# Interface mutations in an antibody Fv designed against ribosomal protein bS16

The target is the small ribosomal subunit protein bS16 from Spirochaetales.

Target sequence: MSARIRLKKFGTKKRPYYRIVIMDSRAPRDGKTIDEVGIYHPIAAEGSQVSFDAEKVKSWLSKGAQPTDTVRKILNNSNFTF

Starting Fv, numbered sequentially along the heavy (H:) and light (L:) chains: VH: QVQLQQSGPRLVRPSQTLSLTCAISGDSISNEDAVWSWIRQSPSRGLEWLGRTPIDSDGNDDYAVSVKSRITVNPDTSRNQFTLQLNSVTPEDTALYYCARSDDGGPYPASYFDYWGQGTLVTVSS VL: QSALTQPASVSGSPGQSITISCTGTSSDIGAYNYVSWYQQHPDKAPKVLLYEVSKRPSGVSSRFSGSKSGNTASLTISGLQAEDQADYHCSSLDYVHRPVFGGGTKLTVL

Here is the predicted structure of the unmutated complex.
Amino acid sequence: MSARIRLKKFGTKKRPYYRIVIMDSRAPRDGKTIDEVGIYHPIAAEGSQVSFDAEKVKSWLSKGAQPTDTVRKILNNSNFTF
Amino acid sequence: QVQLQQSGPRLVRPSQTLSLTCAISGDSISNEDAVWSWIRQSPSRGLEWLGRTPIDSDGNDDYAVSVKSRITVNPDTSRNQFTLQLNSVTPEDTALYYCARSDDGGPYPASYFDYWGQGTLVTVSS
Amino acid sequence: QSALTQPASVSGSPGQSITISCTGTSSDIGAYNYVSWYQQHPDKAPKVLLYEVSKRPSGVSSRFSGSKSGNTASLTISGLQAEDQADYHCSSLDYVHRPVFGGGTKLTVL
Repeated sequence: MSARIRLKKFGTKKRPYYRIVIMDSRAPRDGKTIDEVGIYHPIAAEGSQVSFDAEKVKSWLSKGAQPTDTVRKILNNSNFTF
Repeated sequence: QVQLQQSGPRLVRPSQTLSLTCAISGDSISNEDAVWSWIRQSPSRGLEWLGRTPIDSDGNDDYAVSVKSRITVNPDTSRNQFTLQLNSVTPEDTALYYCARSDDGGPYPASYFDYWGQGTLVTVSS
Repeated sequence: QSALTQPASVSGSPGQSITISCTGTSSDIGAYNYVSWYQQHPDKAPKVLLYEVSKRPSGVSSRFSGSKSGNTASLTISGLQAEDQADYHCSSLDYVHRPVFGGGTKLTVL
């Protein structure tokens, strides 16, 4: 299985938020989600914009899931150790 | 003030589709500061949030994992209402169903439910 | 199984204070301040008592107060009255911001 760790958009145009999700790399952007590992909420106060389950993220990375550039930046900015 | 009036059948047979409607007065289904949800209640599971849909089409519908393969929540702007459709029901779907509103004007949608419908007891039985 | 753990029942006498607990995890109650509490009388829909841990909507008595510590939120009812006899439900957002509920607590006023 080839898996990606990417953002999936929720909320409204005015108040978007995203879930950090695991998807098959060949699935469409709005396709089925394999797992959900966190949230990115860009309009929240700084310091409250990102939350994730680090153990789930580590588990998926160990299985070869590849983060998008955006997810990689979010994880790095949150001091996550790959 | 905001009122949510529910309607729909009270008996549904196994494998069929449960359909409920929630009519809104005192607010608009198109209110950008609101999110509209379905919640159910049973003795064995208590209250269980099922799903929500923002009226703005830019976001994805959001459903509880336990039902996401079977559920659809649809807005109807022309009638100022929204619907629940739950496919392939079993007796485990017997519950008291509520529609509810949440304030989405802040950074966290559906964080609490300020208005509730009256409830519809749906029995799934042969 | 409910995502949040509440005691099944509590009881108290008129005039006493009682506390109902709601225990989650570091990924929900421990991570966010989005705990809400609902009162439900028999054959009635739930009514919100508290949101964002401790905020009261207009019209809710100051006898209802809320707090949290770590992964546990608490609803306290002071000056217990007969009409407080009801079911009480807690709610939080989970780690991906979906609402989850506790199993409910039946309060009996003796």

All structures and binding effects described here are computed, not measured.

## CDR-L3 and CDR-H3 at target Arg19 and His41

Carrying L:V96H, the binder is predicted to attach to the target far less firmly than the starting design. In CDR-L3, L:Val96 rests against target Arg19, Glu36 and Gly38, and its backbone hydrogen-bonds to Arg19. The mutant cannot be placed reliably on the target, so its contacts are unknown, but the larger, more polar histidine may fit poorly where a compact valine sits. The starting sequence remains the working design.

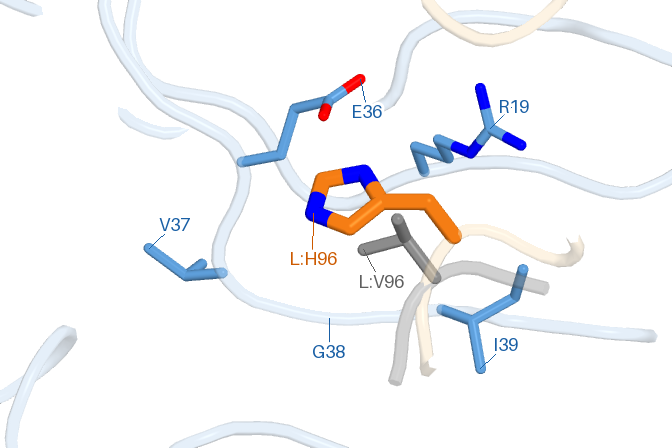
L:V96H is overlaid on the earlier pose, with the old side chain gray, the new one orange, and target Arg19, Glu36, Val37, Gly38 and Ile39 blue. Each close-up shows one of several predicted models, with close polar atoms joined by dashes; the text goes by what most predictions agree on, which may be fewer bonds.

In this model, H:P107R appears to leave the binder no better or worse at binding the target. The backbone of H:Pro107 in CDR-H3 hydrogen-bonds to target His41, whereas arginine finds no lasting partner. Neighbouring H:Tyr108 gains contact with target Tyr17, which may offset the loss. The mutation is not kept.

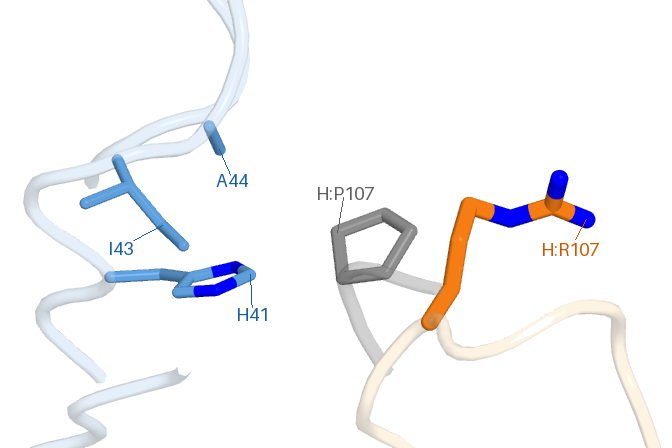
H:P107R is shown with target His41, Ile43 and Ala44.

## The heavy-chain loops and CDR-L1

The H:I55V/H:G105T mutant is expected to bind more avidly than the working design, and takes its place. Neither isoleucine nor valine at H:55 in CDR-H2 holds a target contact, and H:Thr105 in CDR-H3 only grazes target Arg15, as the glycine does. Elsewhere, H:Glu32 comes to lie against target Lys14. An indirect effect on loop shape is plausible, but neither mutation can be credited separately.

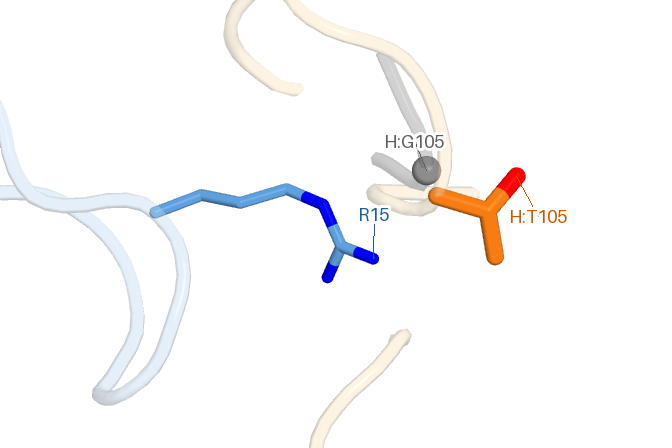
H:G105T is shown beside target Arg15.

With L:Y34F, the binder is predicted to attach about as firmly as the working design. Neither ring at this CDR-L1 position engages the target consistently, which suggests that the tyrosine hydroxyl adds little to the interface. L:Tyr34 is retained.

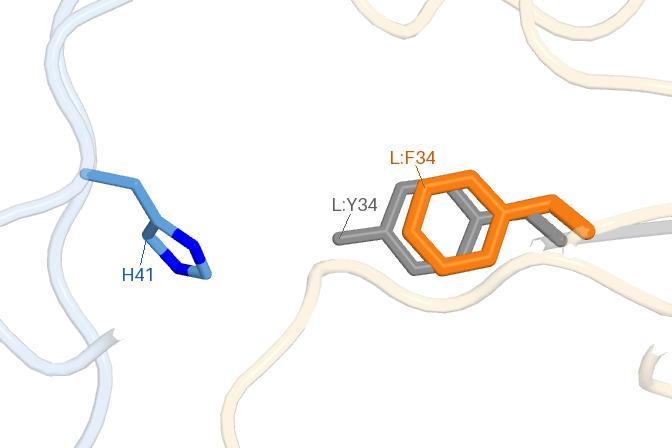
L:Y34F is shown with target His41.

As modelled, H:R52K/L:Y34W leaves the binder worse at binding the target. H:Arg52 in CDR-H2 hydrogen-bonds to target Tyr17, whereas lysine makes no persistent contact, and L:34 stays unengaged with either ring. The backbone pairing of H:Asn60 with target Lys9 is lost, as is the packing of L:Tyr95 against target Glu36, while the salt bridge to target Lys14 passes from H:Glu32 to H:Asp33. This mutant alone cannot show which mutation is responsible, and both are set aside.

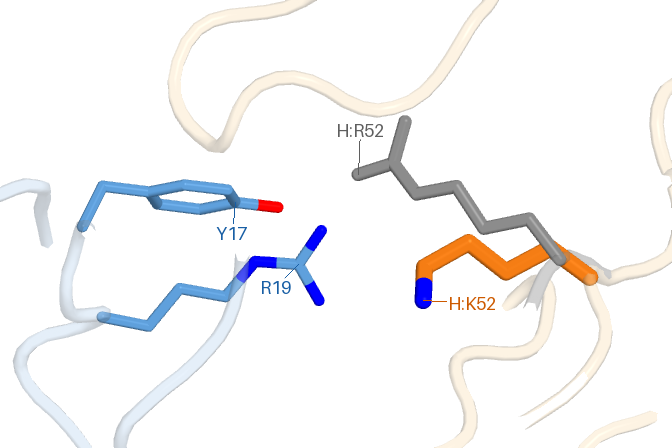
H:R52K from the double mutant is shown with target Tyr17 and Arg19.

The H:G106E mutant is expected to bind far less avidly than the working design. The backbone of H:Gly106 in CDR-H3 hydrogen-bonds to target Arg15, but glutamate only brushes that residue despite its complementary charge. Glycine may permit a backbone shape or a close approach that a side chain obstructs. New hydrogen bonds from H:Asp56 to the target Lys13 backbone and from L:Tyr32 to target Ser51 do not appear to compensate, and glycine stays.

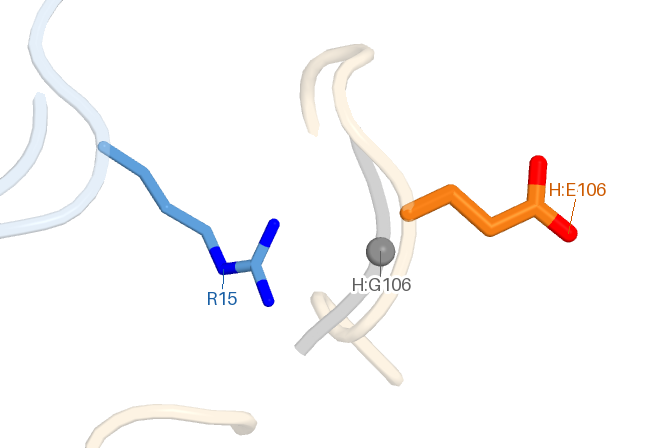
H:G106E is shown beside target Arg15.

Carrying H:R52K alone, the binder is predicted to attach far less firmly. The hydrogen bond to target Tyr17 again disappears, here along with the salt bridges from H:Glu32 to target Lys14 and from H:Asp33 to target Arg15, although L:Tyr32 gains contact with target Ser51. Lysine preserves the charge, so the reach and hydrogen-bonding geometry of arginine probably matter, even close to the like charge of target Arg19. The milder loss in the double mutant hints that L:Y34W softens the effect, though no direct contact explains how. H:Arg52 is retained.

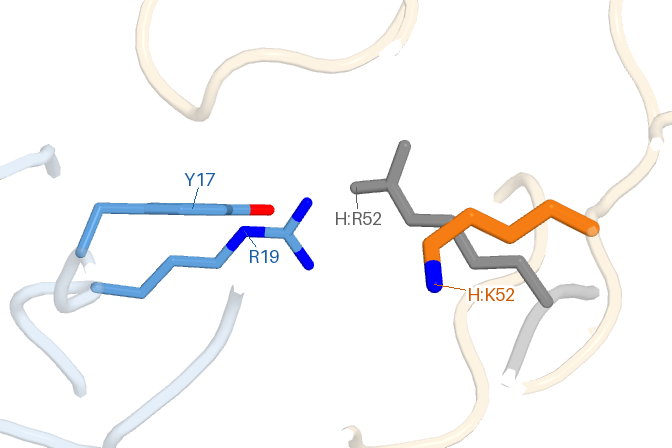
H:R52K alone is shown with target Tyr17 and Arg19.

## The target surface at Tyr17, Ile39 and His41

In this model, L:H97F appears to make the binder far better at binding the target. L:His97 in CDR-L3 lies against target Tyr17 and Ile39, and phenylalanine keeps these contacts while also reaching target His41. Its larger, nonpolar ring probably suits this aromatic and aliphatic surface better than a polar imidazole does. The predicted gain comes even though L:Tyr95 and L:Val96 stop packing against target Glu36. L:H97F joins H:I55V/H:G105T in the working design.

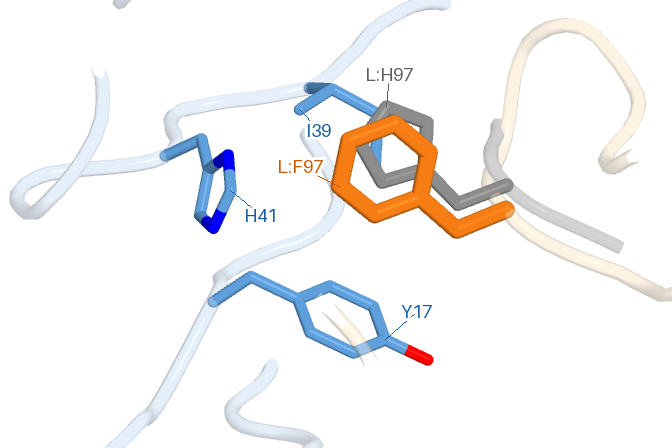
L:H97F is shown with target Tyr17, Ile39 and His41.

## Charges around target Arg15

The H:D33K mutant is expected to bind about as well as the new working design. H:Asp33 in CDR-H1 forms a salt bridge with target Arg15, whereas lysine has no stable partner, and the backbone hydrogen bond from H:Asp104 to that arginine also goes. Tolerance of a charge reversal suggests that the bridge contributes little, perhaps because water competes for the charged groups. The mutation is not carried forward.

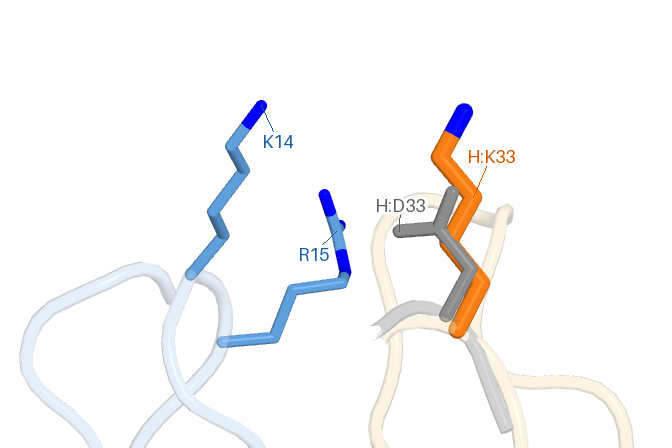
H:D33K is shown with target Lys14 and Arg15.

With H:P107E, the binder is predicted to attach with roughly equal firmness. H:Pro107 now only skims target His41 and Ile43. Glutamate does the same and adds a glancing contact with target Arg15, which loses its salt bridge to H:Asp33. Since either charge is tolerated at H:107, this side chain seems peripheral to the interface. Proline stays.

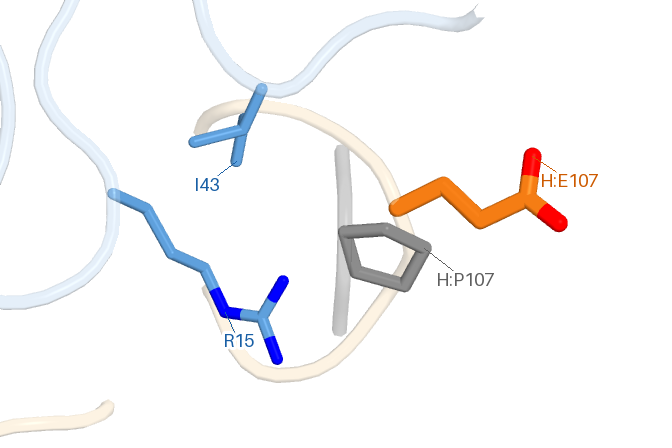
H:P107E is shown with target Arg15 and Ile43.

## CDR-H2 along target Lys8 to Lys13

As modelled, H:S57W/H:T105D leaves the binder far worse at binding the target. H:Ser57 hydrogen-bonds to the backbone of target Gly11 and Lys13 and sits against Thr12, and tryptophan trades all this for packing against target Phe10 and Gly11. Aspartate at H:105 loses the threonine's faint contact with target Arg15, and H:Asp104 no longer rests on target Thr12. A bulky ring may be a poor substitute for a small polar group beside this target loop, but the effects of the mutations cannot be separated. Neither is kept.

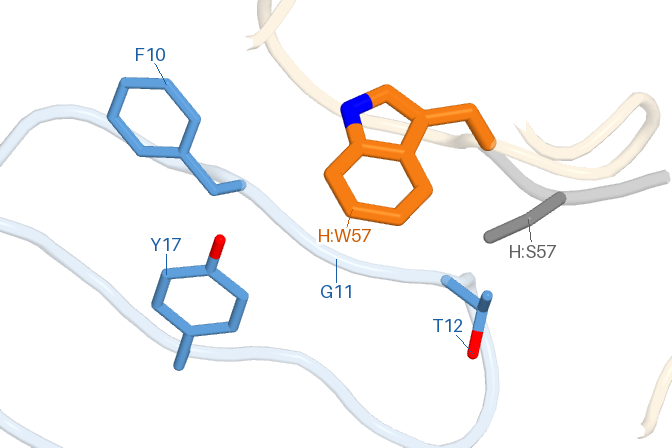
H:S57W is shown with target Phe10, Gly11, Thr12 and Tyr17, the earlier binder being overlaid on the new pose.

The H:D61A mutant is expected to bind less avidly than the working design. Aspartate and alanine alike make only marginal contact with target Phe10, so the cause is probably indirect. H:Ser57 loses its hydrogen bond to target Gly11 and its packing against Thr12, and H:Glu32 loses its salt bridge to target Lys14, while H:Val55 gains contact with target Thr12. H:Asp61 may help to hold CDR-H2 in shape, and it is retained.

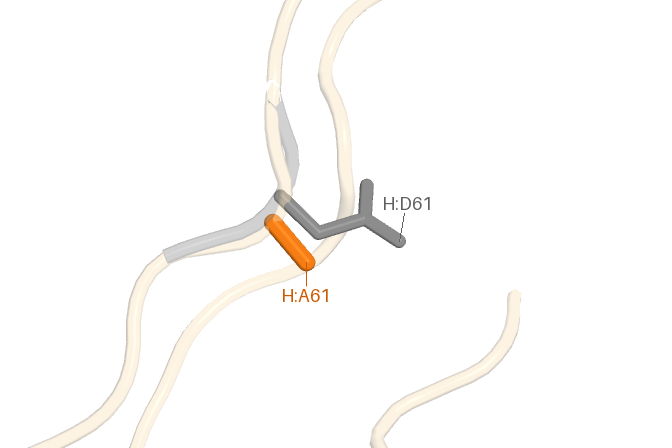
H:D61A is shown with no target residue near enough to be drawn.

Carrying H:N60I, the binder is predicted to attach less firmly. Isoleucine preserves the packing against target Lys8 and Phe10 and the backbone pairing with target Lys9. It cannot, however, replace the hydrogen bond from the asparagine side chain to the Lys9 backbone, and H:Ser57 also loses its bond to target Lys13. The position seems to need a polar amide as well as a suitable size, so asparagine stays.

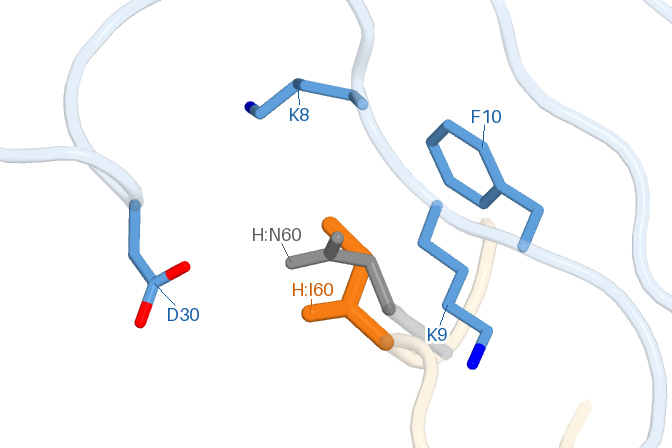
H:N60I is shown with target Lys8, Lys9, Phe10 and Asp30.

## CDR-H3 and CDR-L3 along target Glu36 to His41

In this model, H:P109A appears to leave binding essentially unchanged. H:Pro109 in CDR-H3 lies against target His41, whereas alanine only brushes target Thr12. The proline contact seems dispensable, possibly because L:Phe97 also covers target His41. The working design is unaltered.

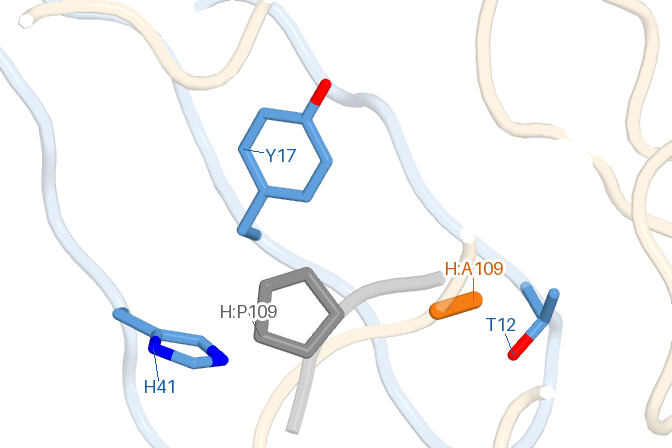
H:P109A is shown with target Thr12, Tyr17 and His41.

The L:Y95W/L:F97N mutant is expected to bind less avidly than the working design. Tryptophan at L:95 replaces a hydrogen bond to the target Glu36 backbone with packing against target Glu36, Val37 and Asp53. Asparagine at L:97 still touches target Ile39 and hydrogen-bonds to His41, but gives up the ring's packing against Tyr17 and His41. Elsewhere, H:Tyr108 gains contacts with target His41 and Ser48, while H:Ser57 loses its bond to target Lys13 and H:Asp104 its packing against target Thr12. A cost from removing the phenyl ring would agree with the L:H97F result, although the tryptophan may also contribute. Neither mutation is adopted.

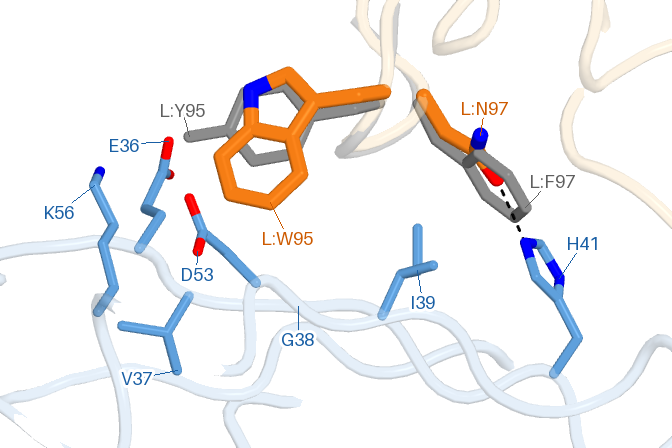
L:Y95W/L:F97N is shown with target Glu36, Val37, Gly38, Ile39, His41, Asp53 and Lys56.

## The interface as a whole

The best design of the series carries H:I55V/H:G105T/L:H97F. It is predicted to bind far more strongly than the starting design, and its interface is modelled with confidence.

Final sequence: VH: QVQLQQSGPRLVRPSQTLSLTCAISGDSISNEDAVWSWIRQSPSRGLEWLGRTPVDSDGNDDYAVSVKSRITVNPDTSRNQFTLQLNSVTPEDTALYYCARSDDTGPYPASYFDYWGQGTLVTVSS VL: QSALTQPASVSGSPGQSITISCTGTSSDIGAYNYVSWYQQHPDKAPKVLLYEVSKRPSGVSSRFSGSKSGNTASLTISGLQAEDQADYHCSSLDYVFRPVFGGGTKLTVL

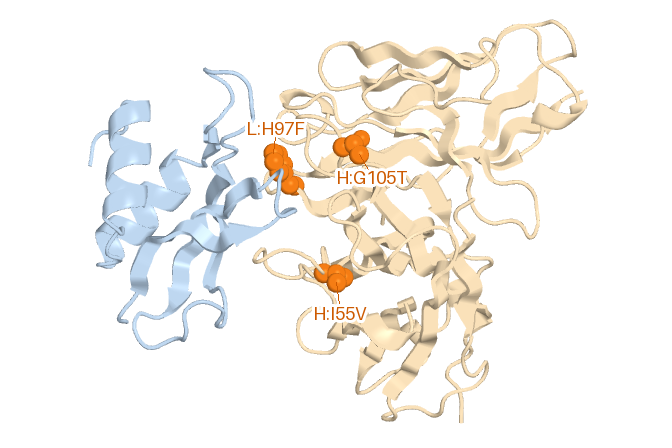
The final complex is shown with the target pale blue, the binder pale orange and the side chains of H:I55V/H:G105T/L:H97F as orange spheres.

In the light chain, the predictions favor a nonpolar aromatic ring at L:97, where phenylalanine spans target Tyr17, Ile39 and His41, and a compact valine at L:96 against target Arg19. L:Tyr95 and L:Arg98 flank this pair with polar contacts to target Glu36, although neither is varied alone.

In the heavy chain, they favor arginine at H:52 to reach target Tyr17, asparagine at H:60 to bond with the target Lys9 backbone, and glycine at H:106 beside target Arg15. Aspartate at H:61 and the H:Val55/H:Thr105 pair seem to help indirectly. A small hydrogen-bonding residue also appears suitable at H:57, on the weaker evidence of a double mutant.

Acidic H:Glu32, H:Asp58, H:Asp62 and H:Asp104 pair with target Lys14, Lys9, Arg19 and Arg15 respectively, yet charge alone is a poor guide, since H:33 and H:107 tolerate either sign. Phenylalanine at L:34 and alanine at H:109 likewise change little. The predictions argue against histidine at L:96, lysine at H:52, glutamate at H:106, and nonpolar replacements for the polar side chains at H:60 and H:61.